User: What surface does this 64-residue minibinder cover on its target, a YlxR domain-containing protein from Actinomycetes?

Target: MAGPTRTCVGCRSRVPASDLLRFVAVGSEGDLRLQPDPSRRLPGRGAHLHPDPACFAQAERRRAFGRALRLTGVADTGLLAEHIRAVSVPRGTTDDGAVSAPSMSSKVGRPR

Starting binder: NEELEMQQERAIRRFQSMDRFIERLENRGIISRKQALELWAIGDIYLDKENAIFDRIAAILAQQ

Modelled complex:
């Protein structure tokens, strides 16, 4: 019963709000964008997401961001995606999180 | 309350599973992108309502 819980718009789990990144829509019609709100100080309707590329991808695939924020148009997700990339756990490589991907048209029998 | 938490977690897992099933249907071309988006939106509505029930029950229990 520690603090409030919120739903991650990506994976749908209910977890303490402190585990999630809050974000809001800013701007006007035709120029909406999703603004990260890690301090939870921005006014307006917010939504929450694990700061995890997988949860971001799930929400984006389902177009869940607009529904969660009650938007009537498409919002630019770039700032939110960039924030999540910056705070994700590094894997010893750059911000893309992967060493050059093995060729998917490659030879049978190479282990992964 | 442990029972309440278990019921909420089961509901969440059910909708997560449904999301993946819809994704598989779309990937196989059985349903269109538009149909998948409509189905995911319906899932959001129903899970929100189930979470509201869980929240209400939690509030009642906290008053005891």
């Amino acid at each position: 019963m520690a603090g409030p819980t919120r739903t991650c718009v990506g994976c749908r789990s209910r977890v303490p709000a402190s585990d999630l990144l809050r974000f809001v829509a800013v701007g006007s019609e035709g120029d909406l964008r999703l603004q990260p709100d890690p301090s939870r100080r921005l006014p307006g309707r917010g939504a929450h997401l694990h700061p995890d590329p997988a949860c971001f991808a799930q929400a984006e695939r389902r177009r869940a961001f607009g529904r969660a924020l009650r938007l009537t148009g498409v919002a630019d997700t770039g700032l939110l995606a960039e924030h999540i990339r910056a705070v994700s756990v590094p894997r010893g490589t750059t911000d893309d999180g992967a060493v050059s991907a093995p060729s998917m048209s490659s030879k049978v029998g190479r282990p992964r | 309350n442990e029972e309440l938490e278990m019921q909420q977690e089961r509901a969440i897992r059910r909708f997560q599973s449904m999301d993946r099933f819809i994704e598989r249907l779309e990937n196989r071309g059985i349903i269109s992108r538009k149909q998948a988006l409509e189905l995911w939106a319906i899932g959001d509505i129903y899970l929100d309502k189930e979470n509201a029930i869980f929240d209400r029950i939690a509030a009642i229990l906290a008053q005891q």

Reply: Two binder helices cover an arginine-rich patch: the target's Arg12, Ser13 and Arg14 on a strand, Arg61, Arg62 and Arg67 in helices, and Cys11 and Arg63 in loops. All structures and outcomes here are computed, so experiments might show otherwise. Substituted residues always belong to the binder, and their contact partners to the target.

User: Gln16 hydrogen-bonds to Ser13 and the Cys11 backbone, Asp19 salt-bridges Arg12 and Arg62, Leu37 rests against Arg62 and Arg63, and Ala41 against Arg67. Is p.Gln16Leu + p.Asp19Asn + p.Leu37Tyr + p.Ala41Met an upgrade?

Reply: No, it's a large predicted downgrade, with no reliable pose. Removing both hydrogen-bonding groups and an acid may be responsible. The starting design stays the parent, meaning the best so far.

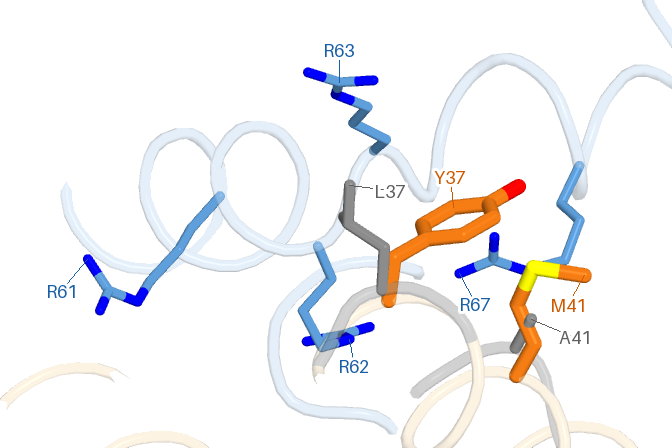
Substitutions p.Leu37Tyr + p.Ala41Met on the parent's pose near Arg62, Arg63 and Arg67, with old side chains gray, new ones orange and target residues blue. These views use one predicted model apiece and draw its polar contacts as dashes; the description keeps to bonds found in a majority of the models.

User: Glu26 pairs with Arg61, Asp55 with Arg14, and Leu37 meets Arg62 and Arg63. Would p.Glu26Lys + p.Leu37Val + p.Asp55Gln help or hurt?

Reply: Hurt badly, in the prediction, which leaves the binder's placement uncertain. Losing two acids and adding a lysine probably suits this positive surface poorly.

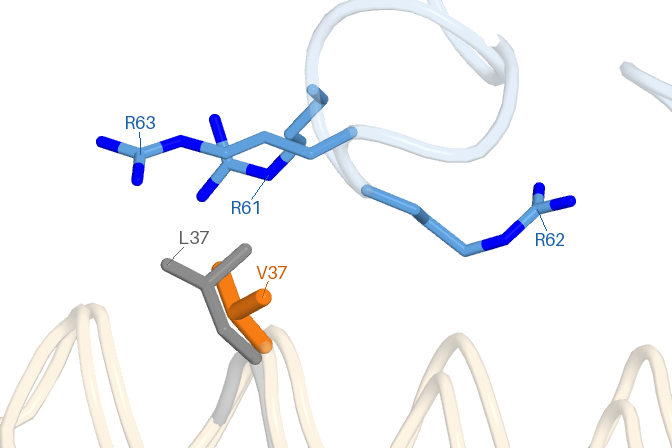
Substitution p.Leu37Val on the parent's pose, beside target Arg61, Arg62 and Arg63.

User: Would one anticipate weaker binding from p.Leu37Gln alone, replacing that leucine against Arg62 and Arg63?

Reply: Yes, weaker binding is predicted. Gln37 keeps only Arg63, and binder Asp44 stops packing against Arg67. A nonpolar side chain probably fits the arginines' hydrocarbon stems better.

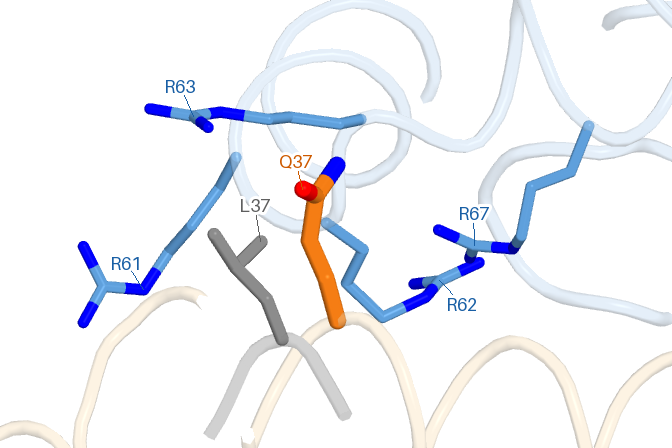
Substitution p.Leu37Gln with target Arg62, Arg63 and Arg67.

User: Trp40 lies against Arg61 and Arg62. Does p.Trp40Tyr represent an improvement?

Reply: Yes, a predicted improvement, and this mutant becomes the parent. Tyr40 packs against Arg62 alone. Binder Asp44 loses its packing with Arg67, but binder Arg33 no longer sits close to target Arg61, so the smaller ring may allow an arrangement with less repulsion.

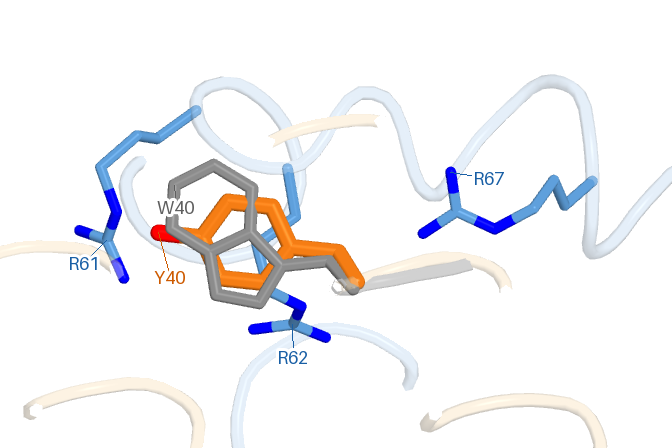
Substitution p.Trp40Tyr with target Arg61, Arg62 and Arg67.

User: Gly43 only grazes Arg12. Is p.Gly43Leu affinity-enhancing, affinity-reducing or neutral?

Reply: Affinity-reducing, as modelled. Leucine also just grazes Arg12, so the contacts don't explain the drop.

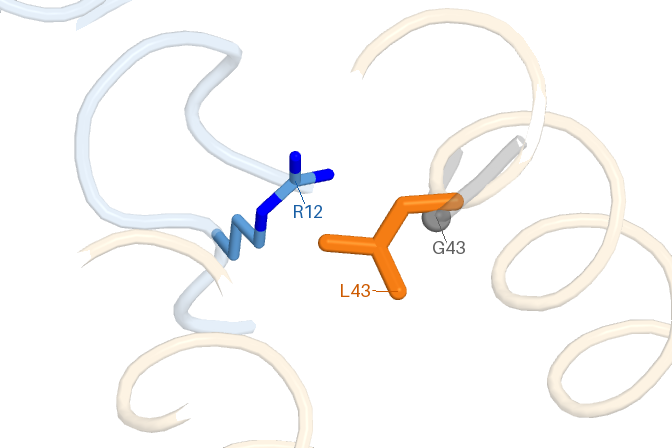
Substitution p.Gly43Leu beside target Arg12.

User: Gln8 brushes Arg14, Asn51 brushes Thr7 and Arg14, and Gln16 bonds to Cys11 and Ser13. Is p.Gln8Asn + p.Gln16Asn + p.Asn51Ala an upgrade over the parent?

Reply: No, it's a steep computed downgrade, without a dependable pose. Asn16 keeps the amide but is one carbon shorter, perhaps too short to reach the same partners, though the other substitutions may contribute.

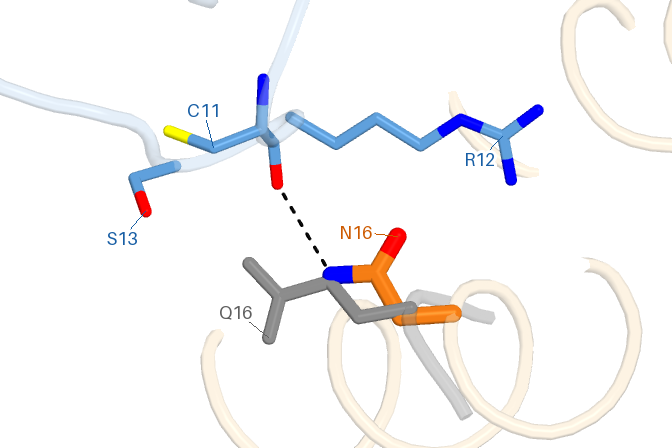
Substitution p.Gln16Asn with target Cys11, Arg12 and Ser13.

User: Gln8 skims Arg14, Asp19 bridges Arg12 and Arg62, and binder Arg33 hydrogen-bonds to the Arg61 backbone. Would p.Gln8Arg + p.Asp19Glu + p.Arg33His help or hurt?

Reply: It is predicted to hurt greatly. The binder sits differently, with Arg8 skimming Arg63, Glu19 pairing with Arg12 and Arg67, and His33 against target Arg14. The replaced contacts may help set the parent's orientation.

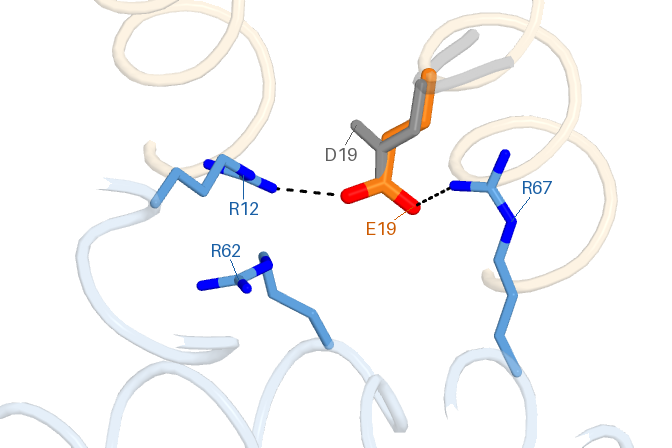
Substitution p.Asp19Glu with target Arg12, Arg62 and Arg67, the parent overlaid on the new pose.

User: Asp19 pairs with Arg12 and Arg62, Asp44 with Arg12 and Arg67, and Leu37 touches Arg62 and Arg63. Should one anticipate weaker binding from p.Asp19Glu + p.Leu37Tyr + p.Asp44Glu?

Reply: Yes, much weaker binding is expected. Neither glutamate salt-bridges Arg12, Tyr37 lies against Arg63 and Arg67, and binder Arg33 loses its bond to Arg61. New contacts, including binder Glu26 with Arg63, don't compensate. Charge is unchanged, which suggests that side-chain geometry matters too.

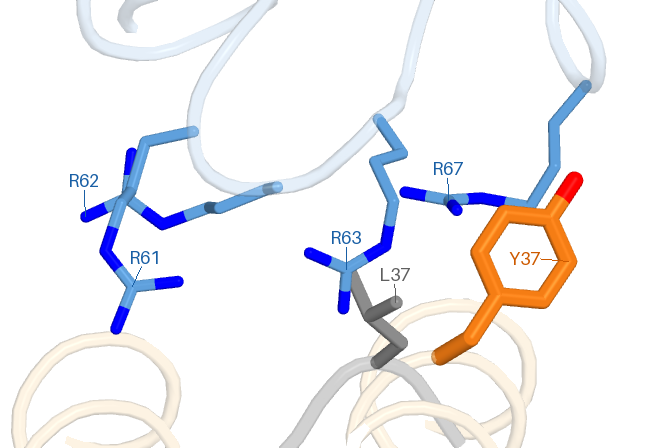
Substitution p.Leu37Tyr with target Arg62, Arg63 and Arg67.

User: Glu23 packs and pairs with Arg61, Gly43 grazes Arg12, and Ala11 and Tyr46 make no lasting contact. Does p.Ala11Val + p.Glu23Asp + p.Gly43Leu + p.Tyr46Met improve binding?

Reply: Yes, it's a modelled improvement, and all four carry forward. Asp23 bridges both Arg61 and Arg62, and binder Tyr40 gains a hydrogen bond to Arg61. Val11 and Met46 stay off the target, while Leu43, unfavorable alone, still grazes Arg12. The shorter acid is a plausible cause, but its effect isn't isolated.

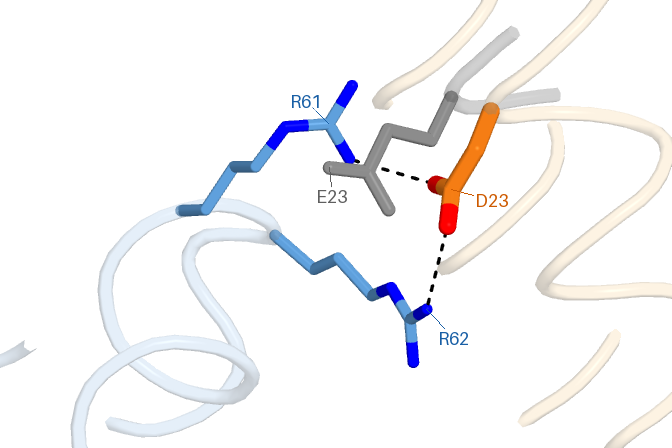
Substitution p.Glu23Asp with target Arg61 and Arg62.

User: Gln16 bonds to Cys11 and Ser13, Arg33 to the Arg61 backbone, Leu43 skims Arg12, and Asp55 pairs with Arg14. How would you classify p.Gln16Glu + p.Arg33Gly + p.Leu43Tyr + p.Asp55Met?

Reply: Strongly affinity-reducing, by prediction, with no settled pose. Glutamate lacks glutamine's hydrogen-bond donor, and two other polar contacts lose their side chains, so several losses probably add up.

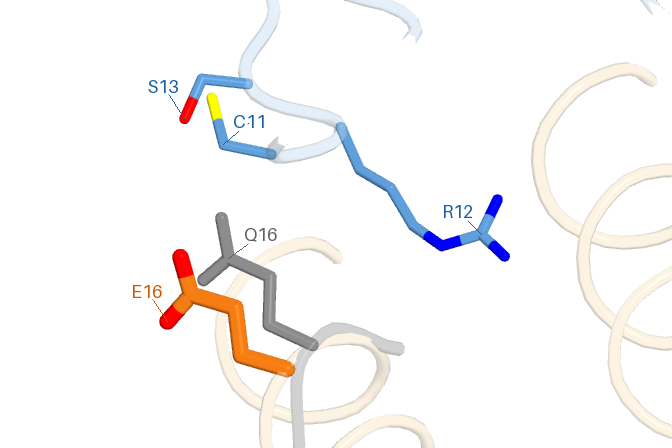
Substitution p.Gln16Glu on the parent's pose, beside target Cys11, Arg12 and Ser13.

User: Ile12 rests on Arg12 and Arg14, while Asp23, Arg33 and Leu37 engage the target from Arg61 to Arg63. Is p.Ile12Met + p.Asp23Glu + p.Arg33Gln + p.Leu37Phe an upgrade?

Reply: No, it's a major predicted downgrade, and no trustworthy pose emerges. Altering three residues that face one short stretch may spoil the fit there.

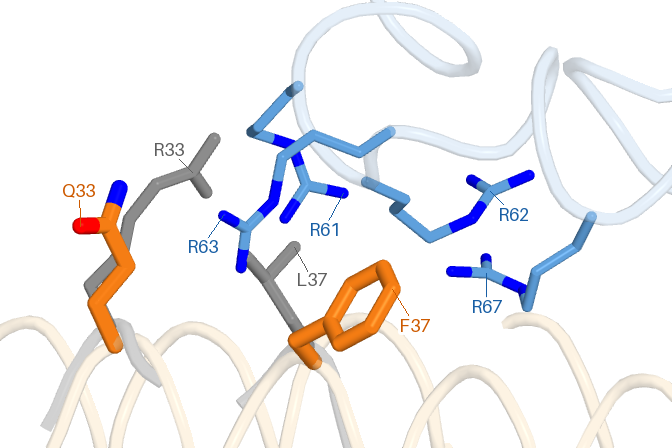
Substitutions p.Arg33Gln + p.Leu37Phe with target Arg61, Arg62 and Arg63.

User: Would p.Gln16Phe alone help or hurt, given the glutamine's hydrogen bonds to Cys11 and Ser13?

Reply: Hurt severely, according to the prediction. This one substitution is enough to leave the binder without a clear placement. Phenylalanine is bulkier and can make neither bond, which suggests that Gln16 is an anchor.

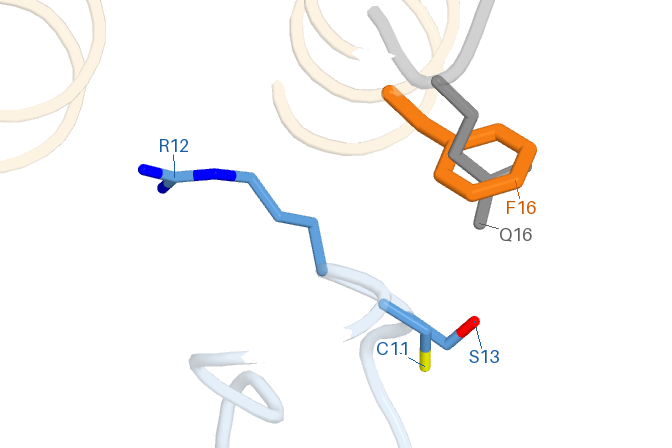
Substitution p.Gln16Phe with target Cys11, Arg12 and Ser13.

User: Gln8 brushes Arg14, Leu43 brushes Arg12, and Arg33 bonds to Arg61 while near the like-charged Arg63. Would one anticipate weaker binding from p.Gln8Glu + p.Arg33Gln + p.Leu43Glu?

Reply: Yes, weaker binding is expected. Binder Glu8, Glu43 and Glu26 gain salt bridges to Arg14, Arg12 and Arg63 respectively. However, Gln33 only skims Arg63, binder Gln16 loses Ser13, and some packing against the target strand disappears. Extra charge pairs apparently cannot replace those contacts.

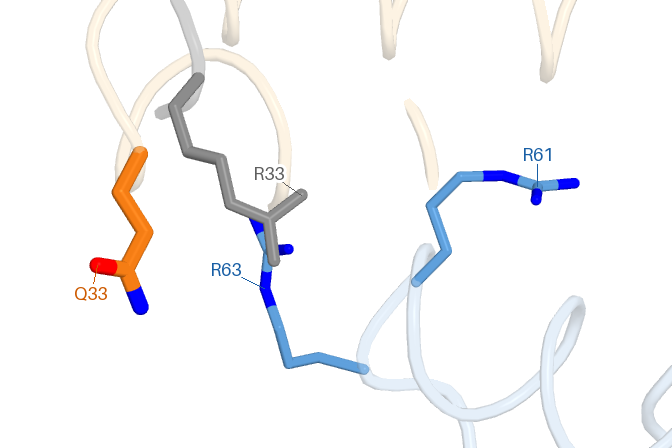
Substitution p.Arg33Gln with target Arg61 and Arg63.

User: Leu37 lies against Arg62 and Arg63, and Phe21 and Ile53 have no persistent partner. Is p.Phe21Met + p.Leu37Ile + p.Ile53Tyr an improvement?

Reply: Yes, a computed improvement, making this the parent. Ile37 touches the same arginines, and Met21 and Tyr53 remain off the interface. The contacts don't explain the gain, and no single substitution can take credit.

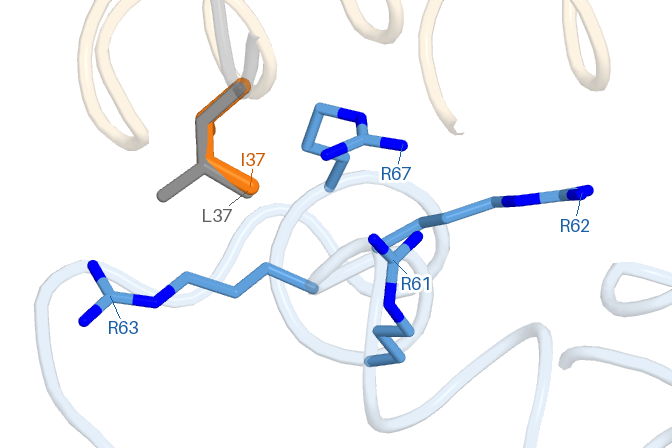
Substitution p.Leu37Ile with target Arg61, Arg62 and Arg63.

User: Asp19 bridges Arg12 and Arg62, Asp23 bridges Arg61 and Arg62, and Ile37 meets Arg62 and Arg63. Classify p.Asp19Ser + p.Asp23Glu + p.Ile37Leu.

Reply: Affinity-reducing, as predicted. Ser19 hardly reaches its arginines, Glu23 pairs only with Arg61, and binder Tyr40 loses its hydrogen bond, while Leu37 keeps both partners. The thinner salt-bridge network probably outweighs some added packing against target Arg67.

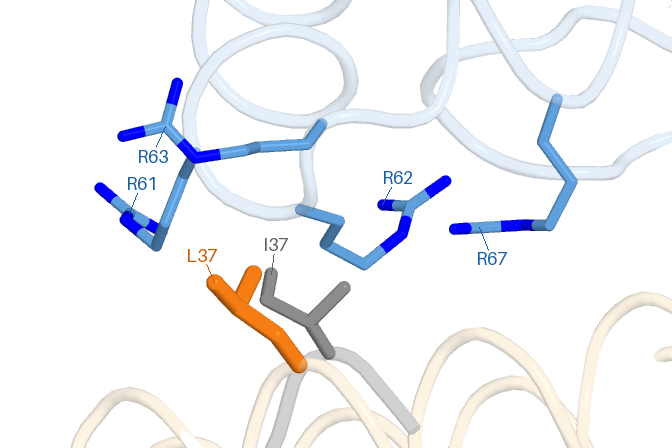
Substitution p.Ile37Leu with target Arg62, Arg63 and Arg67.

User: Ile12 touches Arg14, Gln16 bonds to Cys11 and Ser13, Leu43 grazes Arg12, and Asp44 bridges Arg12 and Arg67. Is p.Ile12Trp + p.Gln16Met + p.Leu43Thr + p.Asp44Ser an upgrade?

Reply: No, it's a large modelled downgrade, with the pose unresolved. Losing the glutamine's amide and a bridging acid together is a likely reason.

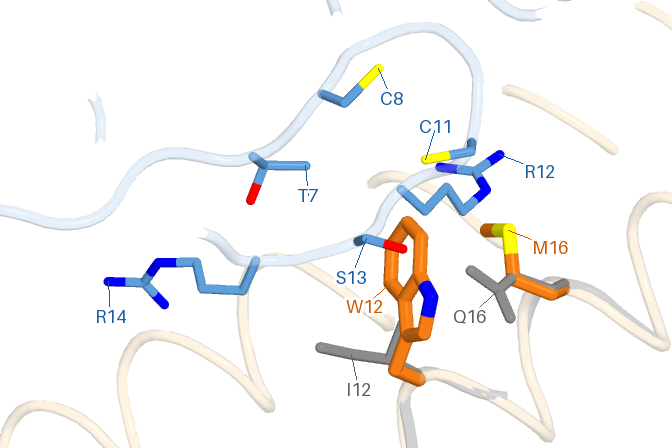
Substitutions p.Ile12Trp + p.Gln16Met on the parent's pose, near target Cys11, Arg12, Ser13 and Arg14.

User: Val11 and the binder's own Arg14 lack steady contacts, Asp19 bridges Arg12 and Arg62, and Arg33 bonds to Arg61. Would p.Val11Phe + p.Arg14Lys + p.Asp19Glu + p.Arg33Lys bind less well?

Reply: Yes, far weaker binding is predicted, without a convincing pose. Every charge is preserved, so reach and shape may be at fault. All the Glu19 mutants fare badly, although each carries other substitutions.

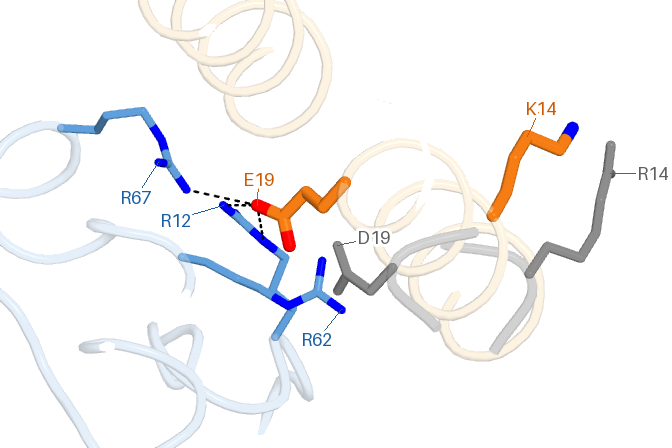
Substitutions p.Arg14Lys + p.Asp19Glu with target Arg12, Arg62 and Arg67.

User: Arg33 and Tyr40 hydrogen-bond to Arg61, Ile37 and Tyr40 lean on Arg62, and Asn51 on target Arg14. Does p.Arg33Asp + p.Ile37Tyr + p.Tyr40Asp + p.Asn51His improve binding?

Reply: No, it's a severe predicted regression, and the binder cannot be placed reliably. Added negative charge seems a poor exchange for the ring's packing and the existing hydrogen bonds.

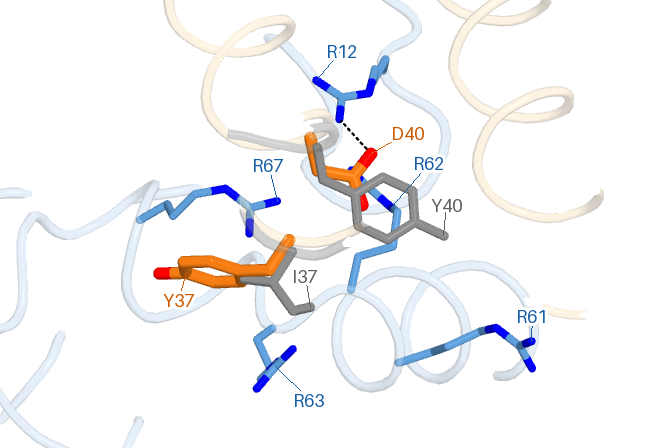
Substitutions p.Ile37Tyr + p.Tyr40Asp with target Arg61, Arg62 and Arg63.

User: Asp19 pairs with Arg12 and Arg62, Tyr40 contacts Arg61 and Arg62, and Asp55 pairs with target Arg14. How does p.Asp19Tyr + p.Tyr40Glu + p.Asp55Trp classify?

Reply: Sharply affinity-reducing, as computed, with no credible pose. Two paired acids become bulky aromatics, and an acid replacing the ring at position 40 probably cannot make up for them.

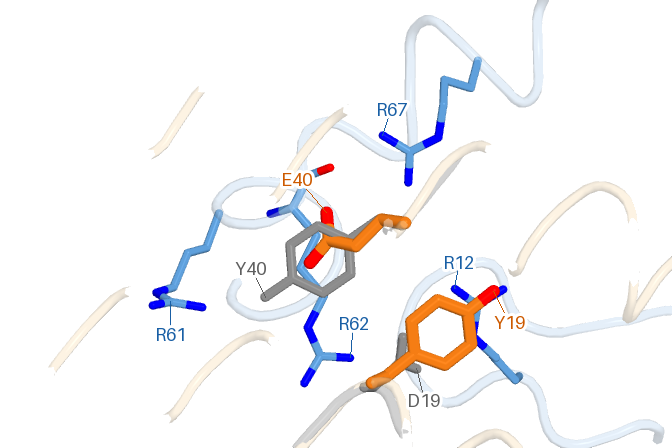
Substitutions p.Asp19Tyr + p.Tyr40Glu on the parent's pose, near target Arg12, Arg61 and Arg62.

User: Which design is best overall?

Reply: The current parent, predicted to bind far better than the start, with a confidently modelled interface. It carries p.Ala11Val + p.Phe21Met + p.Glu23Asp + p.Leu37Ile + p.Trp40Tyr + p.Gly43Leu + p.Tyr46Met + p.Ile53Tyr.

Its sequence: NEELEMQQERVIRRFQSMDRMIDRLENRGIISRKQAIELYAILDIMLDKENAYFDRIAAILAQQ

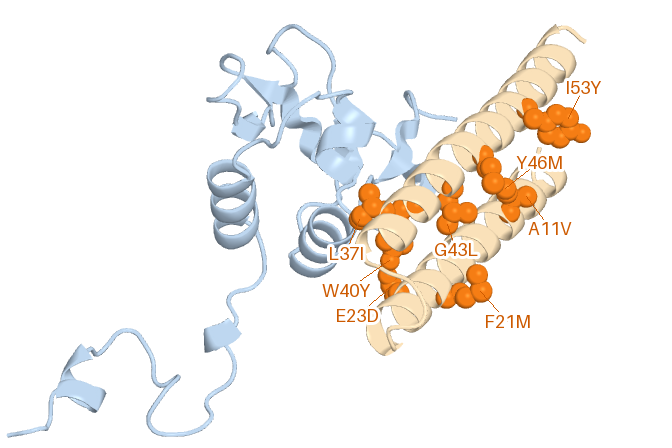
The final complex, with the target pale blue, the binder pale orange and side chains differing from the start as orange spheres.

User: What does this target want from a binder?

Reply: The predictions favor short acids that each reach two target arginines: Asp19 for Arg12 and Arg62, Asp23 for Arg61 and Arg62, and Asp44 for Arg12 and Arg67. Binder Glu26 and Asp55 add single salt bridges. They also favor hydrogen-bond donors that reach the target's backbone, most clearly Gln16 and probably Arg33. For packing around target Arg62, they prefer isoleucine or leucine at binder position 37 and tyrosine over tryptophan at 40, while binder Ile12, Leu47 and Asn51 cover the strand's arginines.

They disfavor replacing Gln16 or putting glutamine at 37. On the less direct evidence of combined substitutions, they also disfavor lengthening or removing the bridging aspartates, an aromatic at 37, an acid at 40, and adding negative charge at the expense of hydrogen bonds and packing.